# Mutations in a minibinder against an archaeal DUF2383 domain

The target was a DUF2383 domain-containing protein from Archaea.

Target sequence: MDVSTSTLAAAVQGVRALISAYDGYEKGRFMKSDEAVRAEIQRRCEMLSRHAEKLQGDMHAAGNRAGRTSLENMIESINILRNEAQFSITSNHVSQHTGIGKLKAKAVRKLVEHDGEVLQALVDTTRMANELADEMSDLEDDAVNAKIADWHQKLTRTRNMYLERNMYIDGLTKR

Starting binder sequence: MITEEEIIERIKEMVALLETGTDEGNNEVIKKLLELVKLAKEAGYTLEELSKLNDESYEKHPDPKVMAVFNLFLKVFQ

The two are predicted to dock like this:
Amino acid sequence: MDVSTSTLAAAVQGVRALISAYDGYEKGRFMKSDEAVRAEIQRRCEMLSRHAEKLQGDMHAAGNRAGRTSLENMIESINILRNEAQFSITSNHVSQHTGIGKLKAKAVRKLVEHDGEVLQALVDTTRMANELADEMSDLEDDAVNAKIADWHQKLTRTRNMYLERNMYIDGLTKR
Amino acid sequence: MITEEEIIERIKEMVALLETGTDEGNNEVIKKLLELVKLAKEAGYTLEELSKLNDESYEKHPDPKVMAVFNLFLKVFQ
């Protein structure tokens, strides 16, 4: 099923990112763990913005106008996700004082699994940026532009996954 | 044959390795996950039994880090 060593390494990286996020808060309080996960998403979006801005400067220097425009759109998409993570509204049923131990195990399992997948996707998105930066001097503009489009599509899918977590949050307190 | 308690202990060891934040810790977790999958299959555990163990472990000692690594183990076991 999932037998690739590189696939497993990516999954481990996603879970490590999730565990690192959980370490930044008082244990046992859901709102603190939720805030920590959202803060990690914001931090990764800030990293992605720095990558996109550097690449945009490279496109400008290379005279790649189409690539520069694509990176403007990428930067806007990164900022949208960062803002959504920063200003997410959590359900009234899951107050900032609700202990994570008072939540149903199955509902927590689904949320933890989903957040791990979102963080794995962000790790993968960062790797794509690094690979593009390393490879772009060896590529023609059309190939660079295609990689920017792939990178942006990955971010868009990651954002859609993030937005889906609202359903799992709502499920934490349902009977 | 590996017991449910030993499975939980190995999951907790992997949490601790990931908490180190190092590439060495990550690589060790990959090895331990593959070994644990092998041992659990040799002992005859089913996905359903292991999923129940994950939920029961959480109910006894709520820990989202343990849940996260157990979920990863189940994904590889599947």
């Amino acid at each position: 099923m999932d037998v690739s060593t590189s696939t497993l390494a990516a999954a481990v990286q996603g879970v490590r990112a999730l565990i690192s996020a959980y370490d930044g808060y008082e244990k046992g309080r859901f709102m603190k763990s939720d805030e920590a996960v959202r803060a990690e998403i914001q931090r990764r979006c800030e990293m992605l913005s720095r990558h996109a801005e550097k690449l945009q400067g490279d496109m400008h220097a290379a005279g790649n106008r189409a690539g520069r425009t694509s990176l403007e759109n990428m930067i806007e998409s990164i900022n949208i996700l960062r803002n959504e993570a920063q200003f997410s509204i959590t359900s009234n049923h899951v107050s900032q004082h609700t202990g994570i131990g008072k939540l149903k195990a199955k509902a927590v399992r689904k949320l933890v699994e989903h957040d791990g997948e979102v963080l794995q996707a962000l790790v993968d998105t960062t790797r794509m940026a690094n690979e593009l930066a390393d490879e772009m001097s060896d590529l023609e503009d059309d190939a660079v532009n295609a990689k920017i489009a792939d990178w942006h599509q990955k971010l868009t899918r990651t954002r859609n996954m993030y937005l889906e977590r609202n359903m799992y949050i709502d499920g934490l307190t349902k009977r | 044959m590996i017991t449910e308690e030993e499975i939980i202990e190995r999951i907790k060891e992997m949490v601790a390795l990931l908490e180190t934040g190092t590439d060495e810790g990550n690589n060790e977790v990959i090895k331990k996950l593959l070994e644990l999958v092998k041992l659990a299959k040799e002992a005859g555990y089913t996905l359903e039994e292991l999923s129940k163990l994950n939920d029961e472990s959480y109910e006894k000692h709520p820990d989202p880090k343990v849940m996260a690594v157990f979920n990863l183990f189940l994904k590889v076991f599947q």

All structures and outcomes below came from computational prediction and may differ from how the proteins really behave.

## Helices 1, 3 and 4 of the binder

The first candidate, Val76Trp in binder helix 4, left predicted binding essentially unchanged. Valine had only grazed the target's Leu8, whereas tryptophan lay against Thr7, Leu8 and Ala11. The site accommodated a large ring without apparent benefit, and the starting design remained the parent, the design on which further mutations were made.

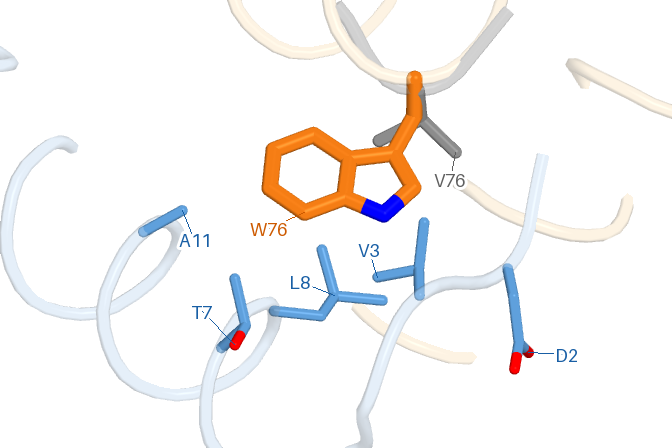
Val76Trp beside target Thr7, Leu8 and Ala11, with the old side chain in gray, the new one in orange and target residues in blue. In every panel, a dashed line is a polar contact in that particular model; the text follows the consensus of the predictions, so the two can differ.

With Asp55Trp, in helix 3, predicted affinity decreased sharply. The aspartate had rested against the target's Ala105 and formed a salt bridge with Arg109. Tryptophan is much bulkier and has no negative charge to offer the arginine, which may explain why this candidate could not be placed reliably on the target.

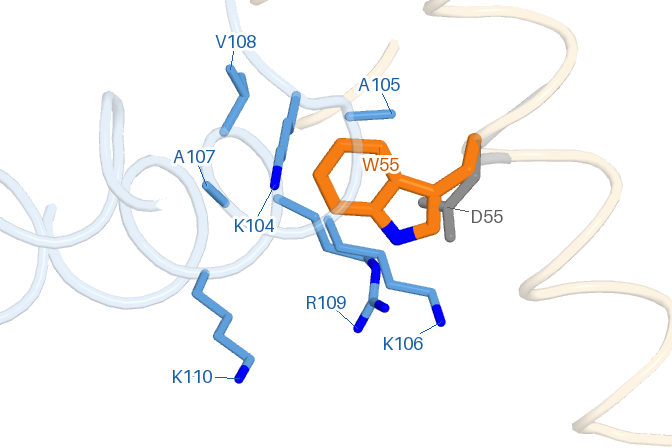
Asp55Trp laid onto the parent's pose, near target Ala105, Val108 and Arg109.

Predicted binding was also much weaker for Leu18Gln + Met67Tyr. Leu18, in helix 1, had touched the target's Ile19, and Met67, in helix 4, had lain across Arg109 and Val112. One mutation made a hydrophobic contact polar and the other replaced a flexible chain with a rigid ring. Either could have been responsible, and the model found no dependable binding position.

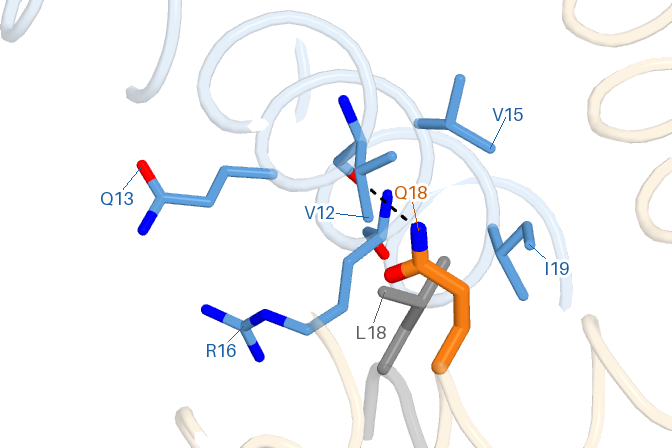
Leu18Gln near target Val15, Arg16 and Ile19.

Val15Lys + Lys75Thr decreased predicted affinity. Position 15, in binder helix 1, had no consistent contact with the target as either residue. In helix 4, the short, neutral threonine gave up Lys75's salt bridge to the target's Glu117. The binder also moved, losing the Asp55 salt bridge and a hydrogen bond from its Tyr58 to the backbone of target Ile100. None of these mutations was retained.

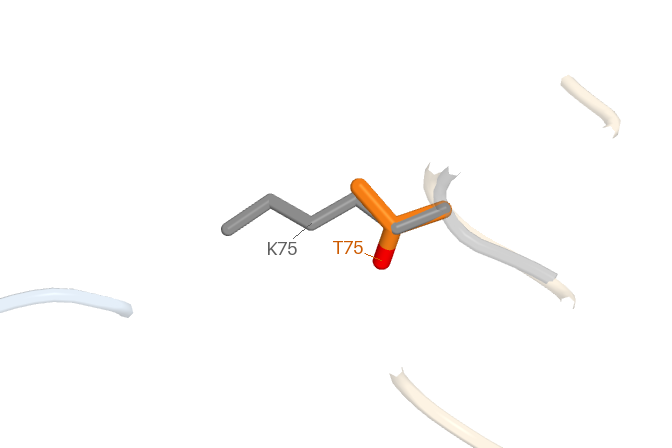
Lys75Thr, with the parent laid onto the new pose and no target residue near enough to draw.

## The loop before helix 4 and the surrounding helices

Asp63Asn, in the loop between helices 3 and 4, strengthened predicted binding and became the parent. Neither residue touched the target consistently. Elsewhere, the binder's Met67 exchanged target Val112 for Val108, and Lys75 gained a hydrogen bond to target Gln120. Removing a negative charge may have helped indirectly, but contacts at the site itself offered no explanation.

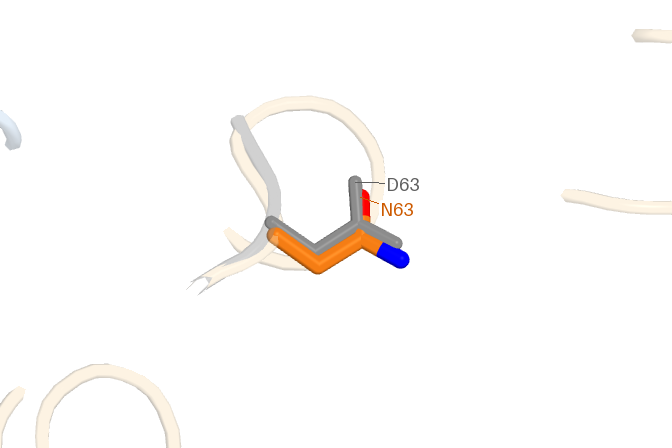
Asp63Asn, with no target residue close enough to be drawn.

Ala68Val, in helix 4, made predicted binding much weaker. Alanine had sat just within reach of the target's Val15, Leu18 and Val112, and valine pressed more fully against Val15 and Leu18. Yet the binder's Asp55 left Ala105, while Tyr58 lost Val108 and its hydrogen bond. The branched side chain probably acted as a wedge where there was room only for a small one.

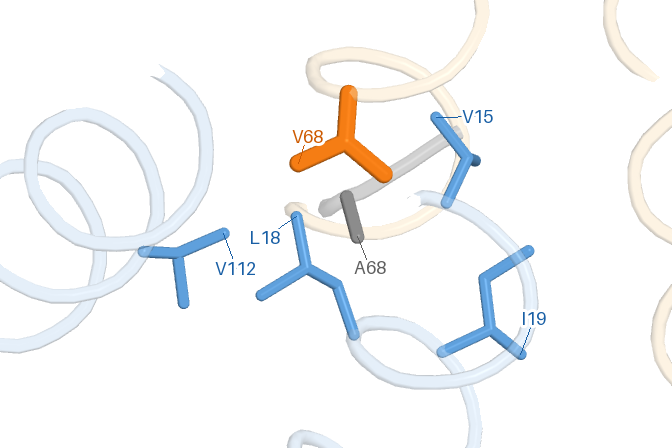
Ala68Val among target Val15, Leu18, Ile19 and Val112.

A large decrease in predicted affinity followed Ile30Val + Asn54Leu. Ile30, in helix 2, had covered the target's Leu8 and Ala9, while Asn54, in helix 3, had only brushed Arg109. The modelled complex was too uncertain to show what the shorter valine or the nonpolar leucine did, and the Asp63Asn design remained the parent.

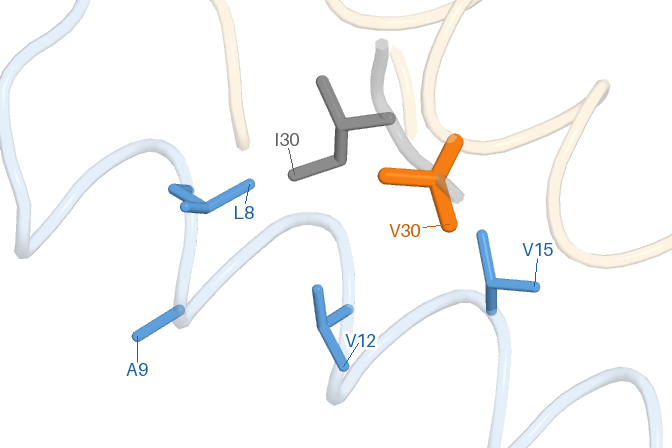
Ile30Val facing target Leu8, Ala9 and Val12.

## Binder helices 3 and 2

Tyr58Met, in helix 3, greatly weakened predicted binding. The tyrosine had lain against the target's Ile100, Ala105 and Val108 while hydrogen bonding to the Ile100 backbone. Methionine, with neither ring nor hydroxyl, kept no lasting contact. The binder's Asp55 and Glu59 also left Ala105, and Pro62 left Gly101, suggesting that the tyrosine held this whole stretch in place.

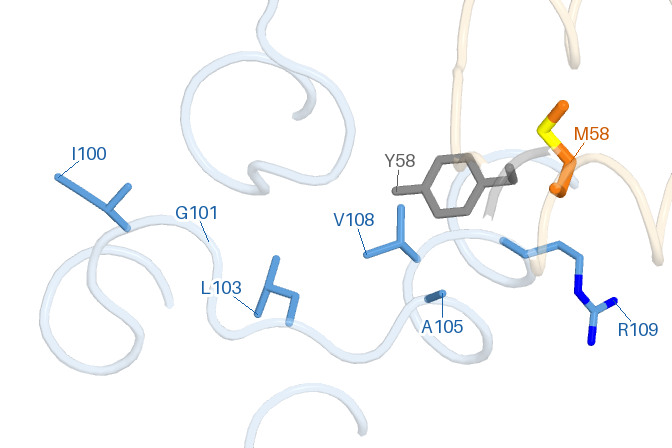
Tyr58Met near target Ile100, Ala105 and Val108.

For Asp55Glu + Tyr58Asp, predicted affinity again decreased steeply. Glutamate preserved the charge at position 55 but made no sustained contact, and Asp58 took over the salt bridge to the target's Arg109 in a displaced pose. A charge pair with this arginine was apparently no substitute for the original arrangement of aspartate and aromatic ring.

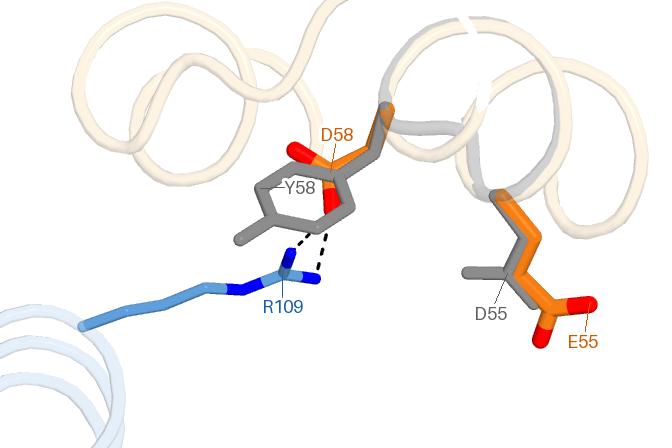
Asp55Glu + Tyr58Asp beside target Arg109, with the parent laid onto the new pose.

The helix 2 pair Asn26Ser + Val29Phe gave far weaker predicted binding. Asn26 had touched the target's Val12 and Arg16, and serine instead hydrogen bonded to Arg16. Phenylalanine met Val12, as valine had, but the binder's Tyr58 lost its hydrogen bond and its contact with Val108. The larger ring may have disturbed the fit, although the two mutations could not be separated. The parent stayed the same.

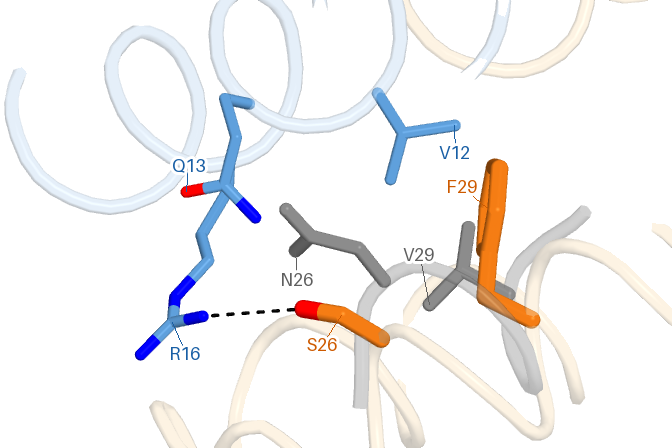
Asn26Ser + Val29Phe opposite target Val12, Gln13 and Arg16.

## Helix 4 and its neighbors

Predicted affinity increased with Ile30Val + Pro64Met, which became the parent. Val30 met the target's Leu8 and Val12, where isoleucine had met Leu8 and Ala9. At the start of helix 4, proline had touched target Tyr22, Tyr25 and Ile100; methionine kept Tyr22 and Ile100 and traded Tyr25 for Ser33. The binder's Pro62 also gained Ile100, and Met67 recovered Val112. A long, flexible side chain plausibly suited this largely hydrophobic patch, though the gain belonged to the pair.

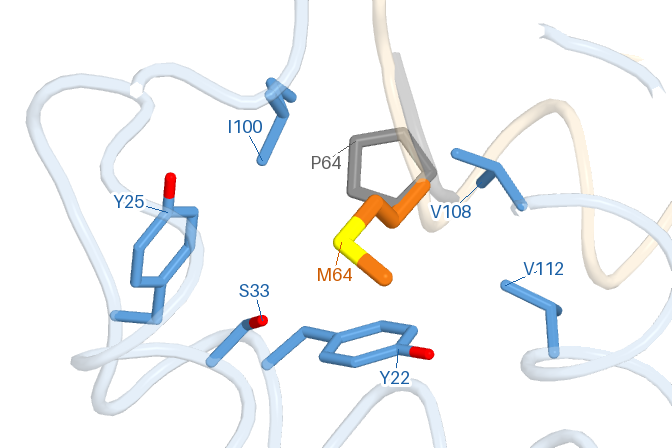
Pro64Met among target Tyr22, Tyr25, Ser33 and Ile100.

Tyr58Lys + Leu72Gln left predicted binding much weaker. Lysine lost the tyrosine's backbone hydrogen bond and only skimmed the target's Arg109, a like charge. In helix 4, Leu72 had covered target Ala11, Val12 and Val15, of which the polar glutamine kept only Val15. The binder changed position and lost the Asp55 salt bridge, consistent with both sites preferring their original, less polar residues.

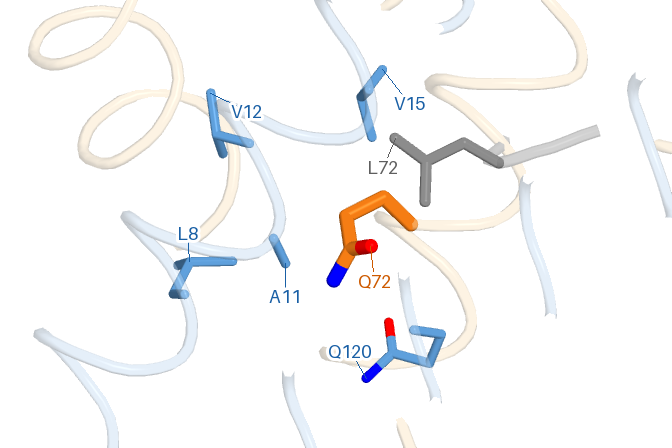
Leu72Gln near target Ala11, Val12 and Val15.

Lys75Glu + Val76Thr, both in helix 4, decreased predicted affinity substantially. In this parent, Lys75 had only lightly contacted the target's Glu117 and Gln120, and Val76 had grazed Met1 and Leu8. Glu75 instead formed a salt bridge with target Arg44 and touched Val123, while Thr76 lay against Leu8. These contacts belonged to a different pose, lacking the Asp55 salt bridge and the Tyr58 hydrogen bond, so charge reversal may have drawn the binder out of register. Neither this candidate nor the previous one was kept.

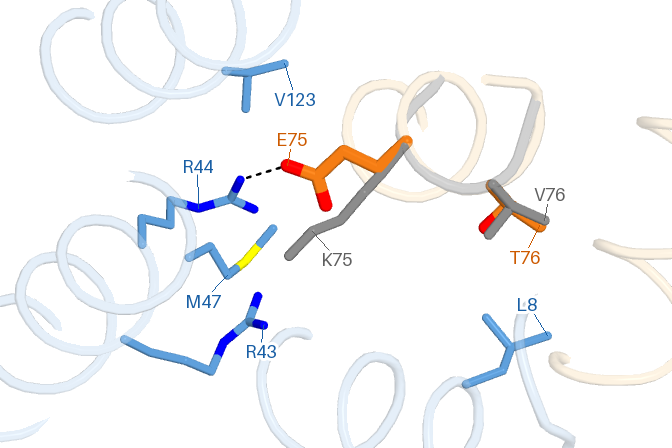
Lys75Glu + Val76Thr near target Leu8, Arg44 and Val123, with the parent laid onto the new pose.

## Around the target's Arg16 and Arg109

Asn26Ser + Asn54Leu made predicted binding stronger and was carried forward as the parent. Ser26 exchanged asparagine's contact with the target's Val12 for a hydrogen bond to Arg16, and the binder's Asp23 gained a salt bridge to the same arginine. Leu54 settled against target Arg109, which asparagine had scarcely reached, presumably using the nonpolar part of its side chain. These gains apparently outweighed a new approach between the like charges of binder Glu19 and target Glu26. Both mutations, like Ile30Val, had earlier appeared in much poorer candidates, so their effects could not be read from any one combination.

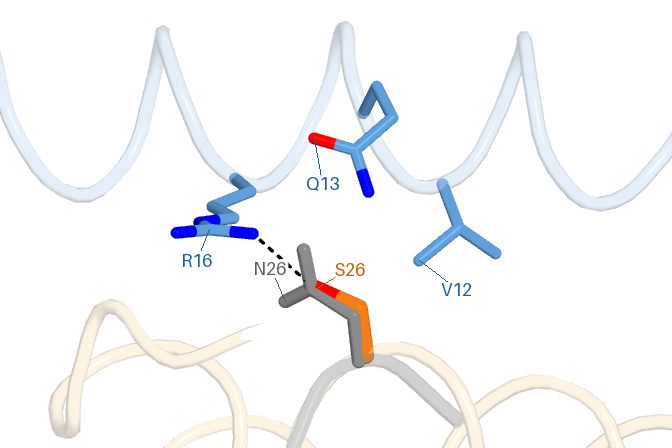
Asn26Ser beside target Val12, Gln13 and Arg16.

Thr22Glu + Met64His produced a marked decrease in predicted affinity. In the loop after binder helix 1, Glu22 made a backbone hydrogen bond to the target's Arg16, which threonine had only brushed. Met64 had by now reached target Tyr22, Glu26, Ile100, Val108 and Val112, with a backbone hydrogen bond to Glu26. The more polar, rigid histidine kept only Tyr22 and Val108, and the binder's Tyr58 came away from Ile100. Loss of methionine was the likelier cause, but it was not tested alone.

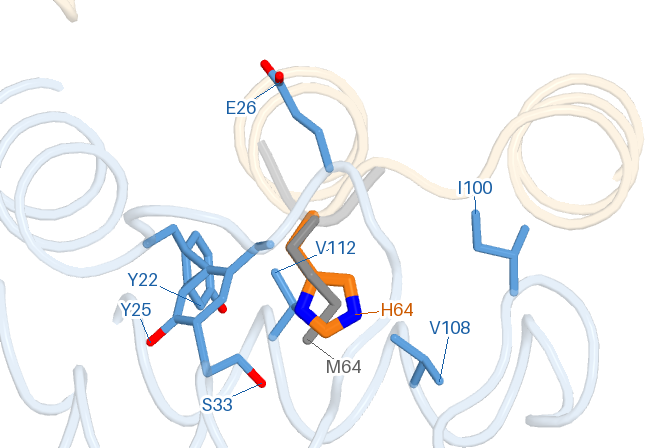
Met64His among target Tyr22, Glu26, Ile100, Val108 and Val112.

With Asn71Gln, in helix 4, predicted binding was weaker. Asparagine had hydrogen bonded to the backbone of the target's Arg109. The longer glutamine lay against Arg109 and Glu113 and hydrogen bonded to Glu113 instead, while the binder's Met64 lost its backbone bond to target Glu26. The shorter amide seemed better matched to the spacing here, and the parent was retained.

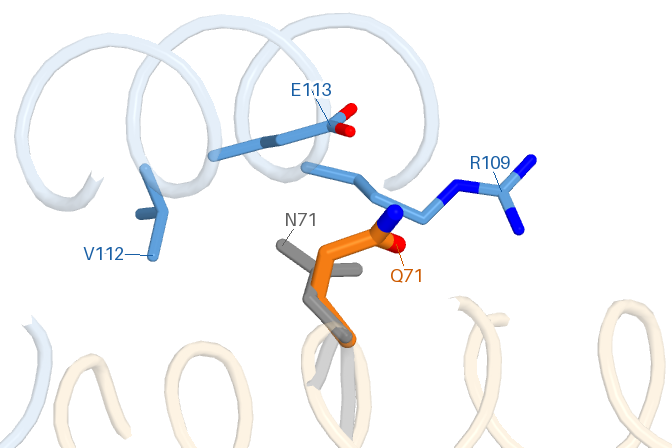
Asn71Gln near target Arg109, Val112 and Glu113.

## The interface as a whole

The best design carried Asn26Ser + Ile30Val + Asn54Leu + Asp63Asn + Pro64Met. Its predicted binding was far stronger than that of the starting design, and its interface was modelled with confidence.

Its sequence was: MITEEEIIERIKEMVALLETGTDEGSNEVVKKLLELVKLAKEAGYTLEELSKLLDESYEKHPNMKVMAVFNLFLKVFQ

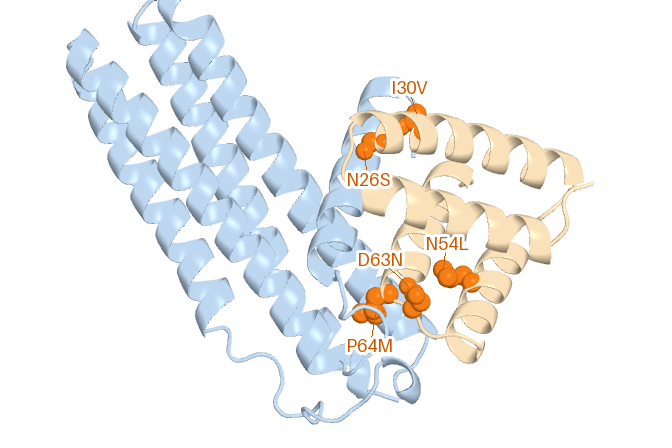
The whole complex, with the target in pale blue, the binder in pale orange and side chains that differ from the start as orange spheres.

The predictions favored a binder anchored by helix 3, with Tyr58 supplying a ring and a hydrogen bond at target Ile100, Asp55 pairing with Arg109, and the nonpolar Leu54 alongside. In helix 4, they favored flexible methionines at positions 64 and 67 around target Val108 and Val112, a small residue at 68, a short amide at 71 and lysine at 75 facing target Glu117. The binder's Leu18, Val29, Val30, Leu34 and Leu72 provided aliphatic cover for the target's stretch from Leu8 to Ile19, while its Ser26 and Asp23 gave target Arg16 polar partners. Neutral asparagine was preferred to aspartate at binder position 63. Several of these preferences rested on paired mutations or on contacts alone.

The predictions argued against replacing Tyr58, adding bulk at binder positions 55, 68 and possibly 29, putting polar residues at the hydrophobic contacts, and removing the positive charge at 75. New local contacts repeatedly failed to improve predicted affinity when they came at the expense of helix 3's hold on the target.